Changing a nanobody against a HEPN domain-containing protein

The target is a HEPN domain-containing protein from Rhodobacterales.

Target sequence: MALNRELLAAHAAKDGAKIAHIYKQAGENALEAGQVDTACFYFTHAYVFALESNCEELGQIHAILKKYGREE

Starting nanobody, numbered sequentially along the chain: QVKLEESGGGLVQAGGSLRLSCAASGSVSSILLMGWFRQAPGKEREFVADINIRSGFTYYADSVKGRFTIYRDNYKNTVYLQMNSLKPEDTAVYYCNALESRSLDMYWGQGTQVTVSS

Folding the sequences together gives this model.
Amino acid sequence: MALNRELLAAHAAKDGAKIAHIYKQAGENALEAGQVDTACFYFTHAYVFALESNCEELGQIHAILKKYGREE
Amino acid sequence: QVKLEESGGGLVQAGGSLRLSCAASGSVSSILLMGWFRQAPGKEREFVADINIRSGFTYYADSVKGRFTIYRDNYKNTVYLQMNSLKPEDTAVYYCNALESRSLDMYWGQGTQVTVSS
């Protein structure tokens, strides 16, 4: 539940870096649960917002997507 | 720091089998995933398989599903890659990889050569 409310607030604030962070956290949680495809879905969303905001987490998100063949 | 040591590579005929091993040492409590990548000459390093060290959940690249099996030892500091029905296109240097929880930092082994002849 907290993810949805927190994400809506970040979108309302147009805070792309925070949106990327929230999606990255969702991806990490999915990895912990063994749901790699779900994790990559979240990391892809995180990546889009990280690119737009040029945030610190961009490199980490990219490396995970590259690992699973989802990015170059 | 995490140190990874691979073993088990070699030369094998097509249709044959090999088992790779990777032992992790150092700060191993922070590792979330261990697994394998491979790199053939002139190609980019590509994902093969990984395993969640704590839960045992596995994930495979499509090209190896049904032929390769990744598993861990009871103490969760060594992972194995059982490679069956090997094909010439499986020829590559195989690298052990570990991914840390939270930081998502990756550690790499030195690689072990697997050569599959026809």
């Amino acid at each position: 539940m907290a993810l949805n409310r927190e994400l809506l607030a970040a979108h309302a604030a147009k805070d792309g870096a925070k949106i990327a962070h929230i999606y990255k956290q969702a991806g990490e949680n999915a990895l912990e649960a063994g749901q790699v495809d779900t994790a990559c879905f979240y990391f892809t969303h995180a990546y889009v917002f990280a690119l737009e905001s040029n945030c610190e987490e961009l490199g980490q998100i990219h490396a995970i997507l590259k690992k699973y063949g989802r990015e170059e | 720091q995490v140190k990874l040591e691979e073993s088990g590579g070699g030369l094998v005929q097509a249709g044959g089998s090999l088992r790779l091993s990777c032992a992790a040492s150092g700060s191993v409590s922070s590792i979330l995933l261990m697994g394998w990548f491979r790199q053939a000459p002139g190609k980019e390093r590509e994902f093969v398989a990984d395993i969640n060290i704590r839960s045992g959940f596995t994930y495979y690249a499509d090209s190896v599903k049904g032929r390769f099996t990744i598993y861990r030892d009871n103490y969760k500091n060594t992972v194995y890659l059982q490679m069956n029905s090997l094909k010439p296109e499986d020829t590559a240097v195989y690298y052990c990889n570990a991914l840390e929880s939270r930081s998502l930092d990756m550690y790499w082994g030195q690689g072990t050569q697997v050569t599959v002849s026809s």

All structures and binding outcomes here come from computed predictions of the interface, not from measurements.

How does the starting nanobody respond to N52I in CDR2 and S101R in CDR3?

Result: A large predicted loss. Binder N52 originally hydrogen-bonds to the backbone of target E32, and binder S101 also bonds to that residue. Isoleucine's side chain cannot make such a bond, which may matter, but the mutant cannot be placed reliably on the target.

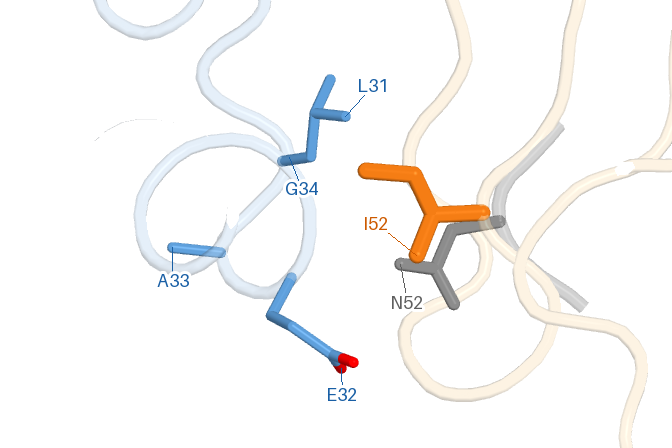
N52I overlaid on the earlier pose, with the old side chain gray, the new one orange and target L31, E32, A33 and G34 blue. Dashes in these pictures mark polar contacts in a single prediction; the text counts only contacts that most of the models share.

What follows from L33E in CDR1 with N97W in CDR3?

Result: The predicted loss is large. Binder L33 rests against target L31, while binder N97 only grazes target K67. A charge beside a leucine or added bulk near the lysine could be responsible, though the mutant's binding position is uncertain.

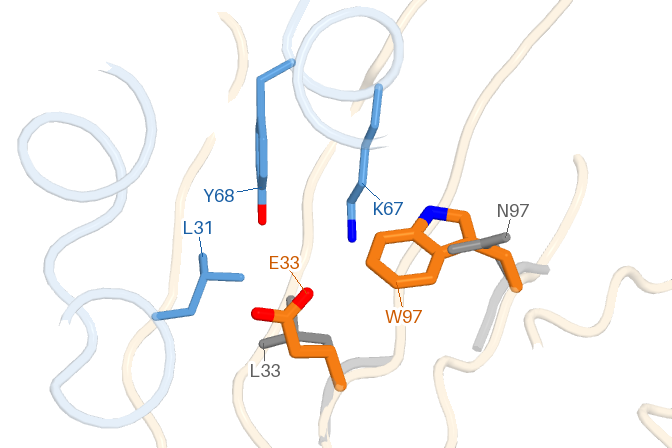
L33E and N97W overlaid on the earlier pose, near target L31, K67 and Y68.

What happens when S101R is paired with S103T, both in CDR3?

Result: A predicted gain, and this mutant becomes the incumbent. Binder R101 forms a salt bridge with target E32 where serine made a hydrogen bond. Binder T103 only brushes target Q60, without the backbone hydrogen bond that S103 had. Pairing opposite charges is a plausible benefit, although neither change is tested alone.

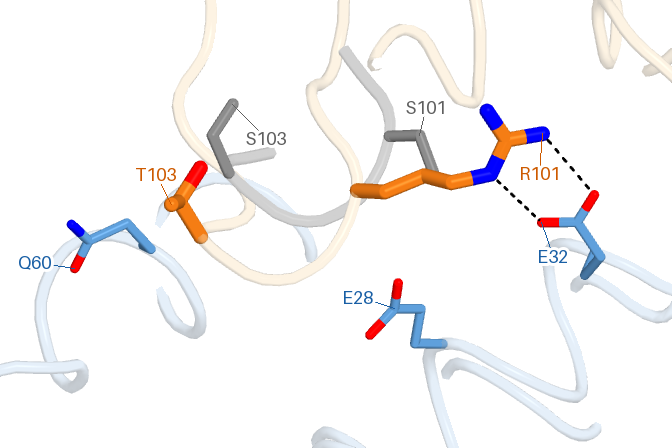
S101R and S103T with target E28, E32 and Q60.

How does this incumbent fare with Y59R in CDR2 and N97S in CDR3?

Result: It suffers a large predicted loss. Binder Y59 lies against target V36 and Y68, whereas binder N97 hardly reaches target K67. Flexible, charged arginine may replace the ring poorly, but there is no dependable model of the new contacts.

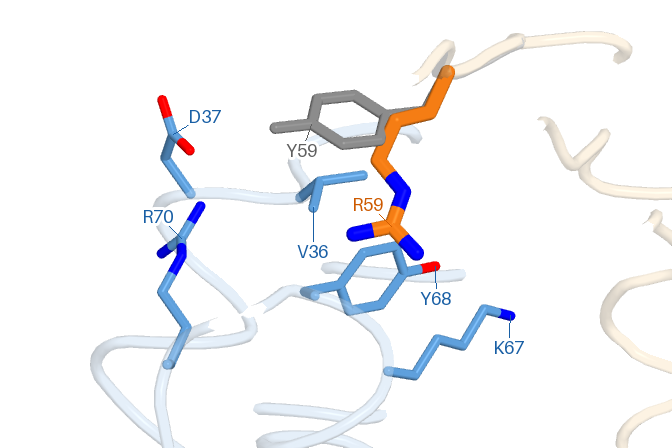
Y59R overlaid on the earlier pose, near target V36, Y68 and R70.

What about Y59V in CDR2 with D105N in CDR3?

Result: Another large predicted loss, with no trustworthy placement. Valine may be too short to cover target V36 and Y68 as tyrosine does. The other change removes the charge from binder D105, which hydrogen-bonds to target Q60, so either could contribute.

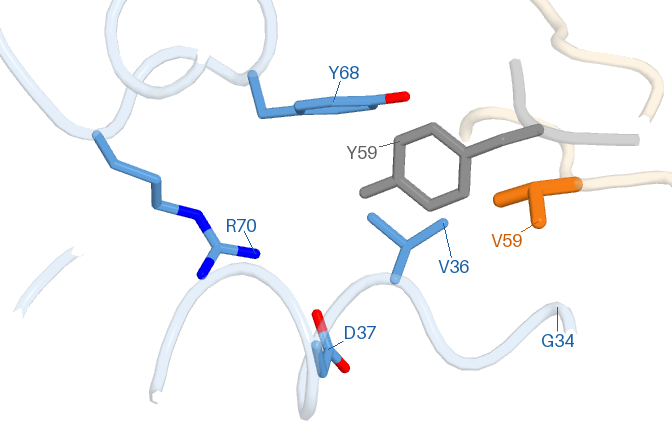
Y59V with target G34, V36 and Y68.

What is the effect of N52D in CDR2 and R101Y in CDR3?

Result: The pair brings a heavy predicted loss. In the incumbent, N52 hydrogen-bonds to the backbone of target L31 and E32, and binder R101 pairs with E32's charge. The mutant's geometry is unresolved, but adding an acid and removing a base near that glutamate probably suits it badly.

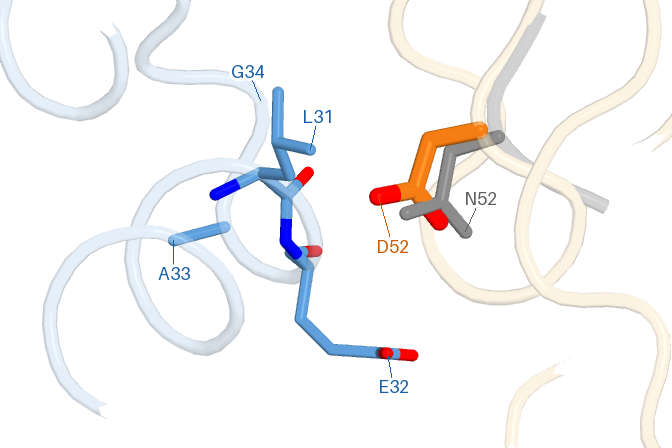
N52D overlaid on the earlier pose, near target L31, E32 and A33.

Where do F57Y and Y59F, both in CDR2, leave the design?

Result: At a large predicted loss, without a reliable pose. Binder F57 sits against target A33 and G34, and binder Y59 against target V36 and Y68. Both rings survive, with a hydroxyl added to one and removed from the other, so these contacts do not readily explain the result.

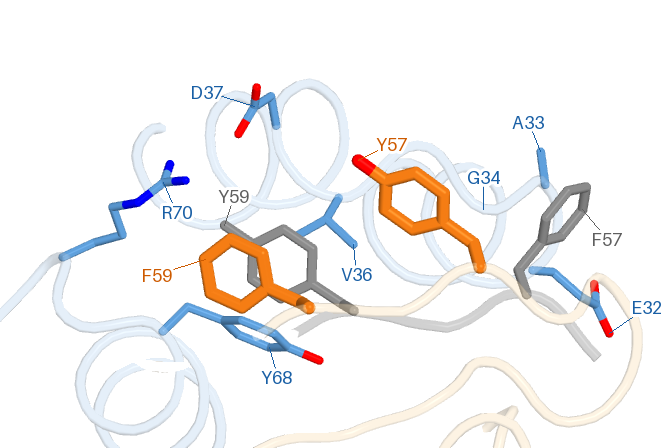
F57Y and Y59F with target A33, G34, V36 and Y68.

What comes of L32R in CDR1 together with T103D in CDR3?

Result: A steep predicted loss. Binder L32 nestles against target L31 and E32, while binder T103 has little contact with target Q60. Arginine may disturb the leucine-to-leucine packing, though the mutant is modelled too uncertainly to rule out the new aspartate.

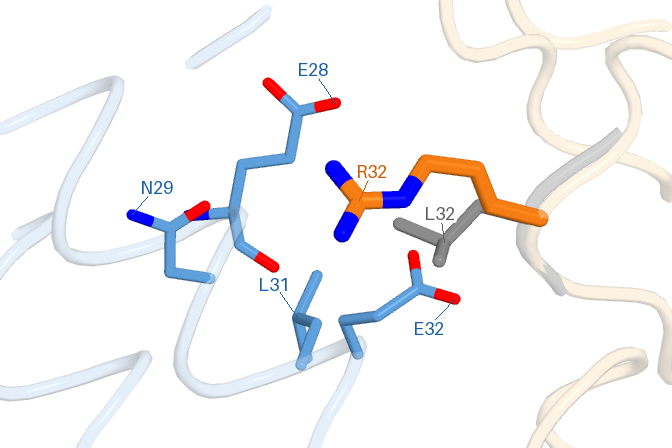
L32R overlaid on the earlier pose, near target E28, L31 and E32.

How do the CDR3 changes L104E and M106I compare with the incumbent?

Result: They give a large predicted loss and no credible placement. Binder L104 lies among target K24, E28, F43 and I64, and binder M106 covers target A63, I64 and K67. Glutamate probably fits poorly between nonpolar side chains and another acid, and branched isoleucine may lack methionine's reach.

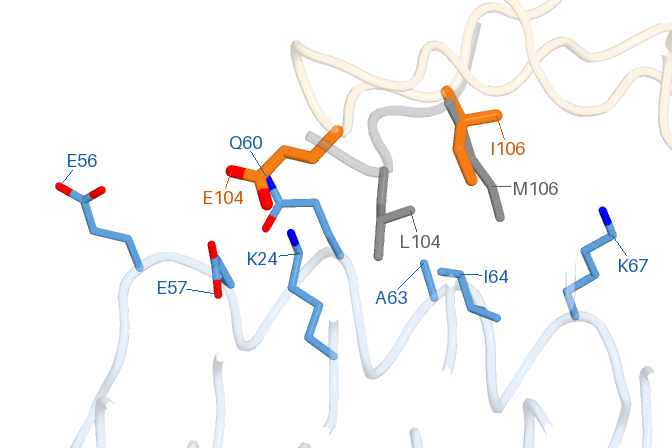
L104E and M106I overlaid on the earlier pose, near target K24, A63, I64 and K67.

What do Y59D in CDR2 and R101S in CDR3 do?

Result: The predicted loss is severe, and the new contacts are uncertain. The binder gives up both the ring that meets target V36 and Y68 and the charge that pairs with target E32. Either removal could account for the outcome.

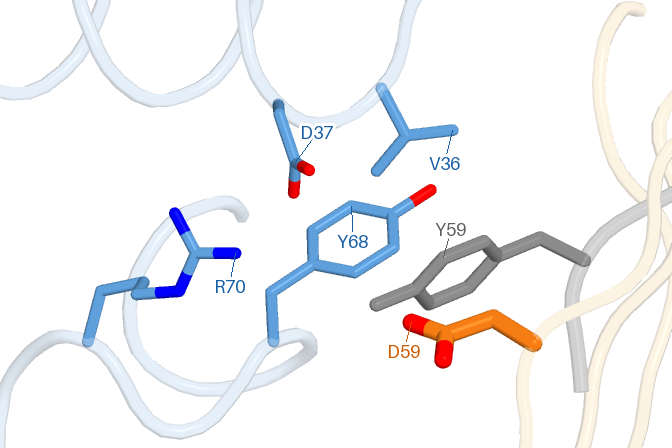
Y59D with target V36, D37, Y68 and R70.

What if CDR2 takes S55G and Y59H?

Result: There is a predicted gain, and both changes enter the incumbent. Binder H59 keeps tyrosine's packing against target V36 and Y68, as another flat, polar ring might. Binder S55 only skims target E32, and G55 makes no lasting contact. The contacts do not explain the gain, though glycine might ease the loop's shape.

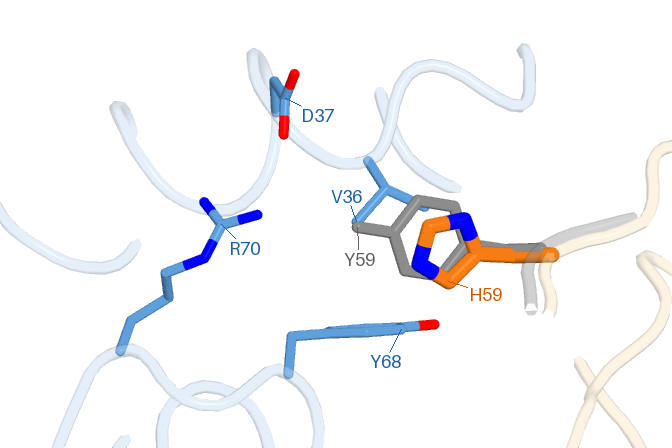
Y59H with target V36, D37, Y68 and R70.

How does the design respond to H59Y in CDR2 with D105Q in CDR3?

Result: With a predicted gain, making this mutant the incumbent. The restored binder Y59 lies on target V36 and Y68, just as histidine did. Binder Q105 drops the hydrogen bond from D105 to target Q60 and finds no stable partner. No added contact accounts for the gain, and the paired changes cannot show that tyrosine beats histidine.

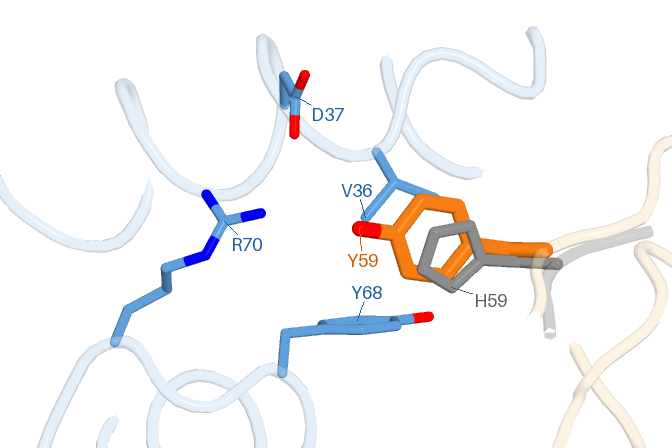
H59Y with target V36, D37, Y68 and R70.

What is the outcome of L32W in CDR1 and R101H in CDR3?

Result: A large predicted loss. Binder W32 retains leucine's contacts with target L31 and E32, reaches E28 and hydrogen-bonds to E32. However, binder H101, likely uncharged, loses the salt bridge to target E32 and has no consistent contact. Binder R102 also loses its backbone hydrogen bond to target K24, and binder L104 its packing on target E28. Tryptophan's extra contacts apparently cannot offset a loosened CDR3.

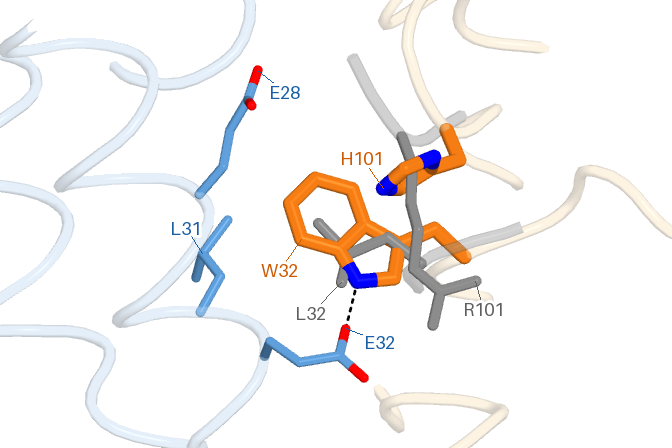
L32W and R101H with target E28, L31 and E32.

What happens with L99R and R102K in CDR3?

Result: This mutant shows a large predicted loss and cannot be positioned with confidence. Binder L99 leans on target I64, a nonpolar contact that arginine probably serves poorly. Binder R102 makes a backbone hydrogen bond to target K24, which lysine could in principle keep, but the two effects are not separated.

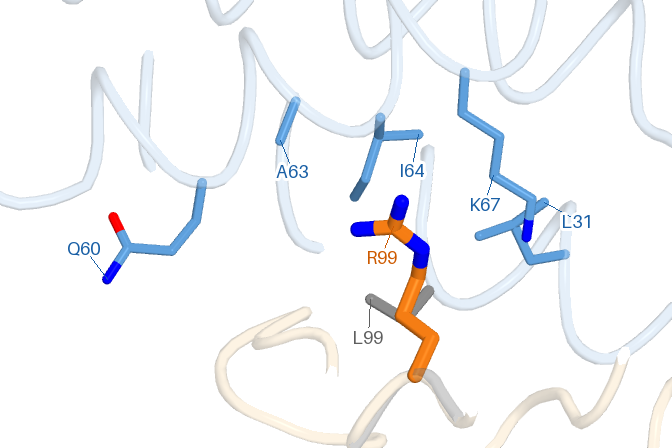
L99R overlaid on the earlier pose, near target L31, Q60 and I64.

How do F57H and Y59H in CDR2 fare together?

Result: The prediction is essentially a tie, so the incumbent stays. Binder H57 keeps phenylalanine's packing on target A33 and G34 and adds a hydrogen bond to the A33 backbone. Binder H59 still meets target V36 but trades Y68 for G34, bonding to its backbone. Meanwhile, binder N52 loses its bond to the backbone of target E32, so the additions and removals may cancel.

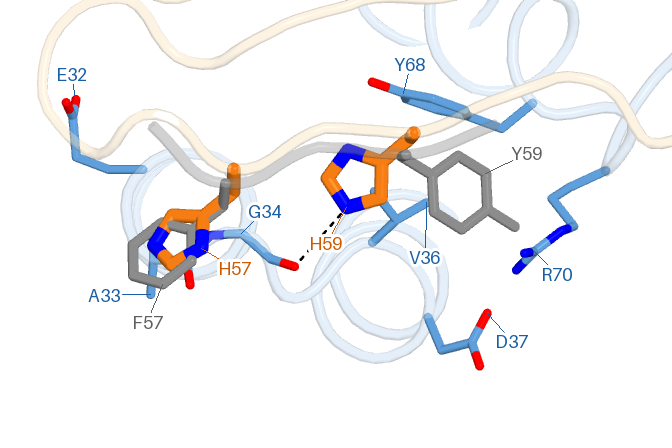
F57H and Y59H with target E32, A33, G34, V36 and Y68.

What follows from D50Q and Y59L in CDR2?

Result: A major predicted loss, with the binding position in doubt. Binder D50 forms a salt bridge with target K67 and both hydrogen-bonds to and rests against target Y68. Neutral glutamine cannot keep that charge pair, and leucine may fit target V36 and Y68 less well than binder Y59 does.

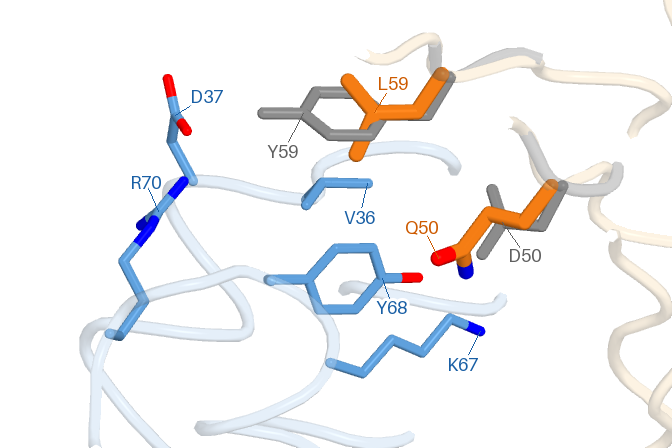
D50Q and Y59L with target V36, K67 and Y68.

What about D50E in CDR2 with L104Q in CDR3?

Result: The predicted loss is large, and no dependable pose emerges. Glutamate keeps binder D50's charge, but its extra length may misalign it with target K67 and Y68. Glutamine puts a polar group where binder L104 meets target F43 and I64. Either change could be the cause.

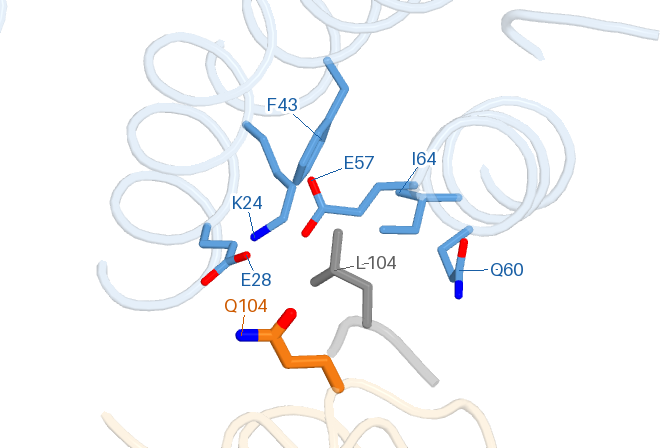
L104Q overlaid on the earlier pose, near target K24, E28, F43 and I64.

The best design overall carries S55G, S101R, S103T and D105Q. It shows a large predicted gain over the start and has a confidently modelled interface.

Final sequence: QVKLEESGGGLVQAGGSLRLSCAASGSVSSILLMGWFRQAPGKEREFVADINIRGGFTYYADSVKGRFTIYRDNYKNTVYLQMNSLKPEDTAVYYCNALERRTLQMYWGQGTQVTVSS

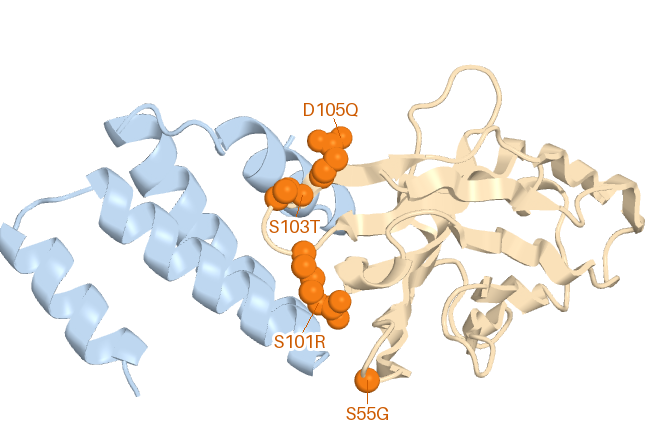
The final complex, with the target pale blue, the binder pale orange and side chains that differ from the start as orange spheres.

For this target, the predictions favor complementary charges alongside nonpolar packing. Binder R101 supplies a positive charge for target E32, and binder D50 a short acid for target K67 and Y68. The amide of binder N52 suits the backbone of target L31 and E32, while binder R102 makes a backbone hydrogen bond to target K24.

The favored packing puts binder L32 and L33 on target L31, binder L99, L104 and M106 around target I64, and the nanobody's framework F37 and F47 against target K67. Rings at binder positions 57 and 59 cover target A33, G34, V36 and Y68. Phenylalanine and tyrosine respectively serve there, and histidine is tolerated, but swapping the original two is not.

Because every mutant pairs two changes, the cautions are inferences. The predictions argue against putting charged or polar residues in place of the contacting leucines, removing either salt bridge, replacing binder N52, or giving up the ring at binder position 59.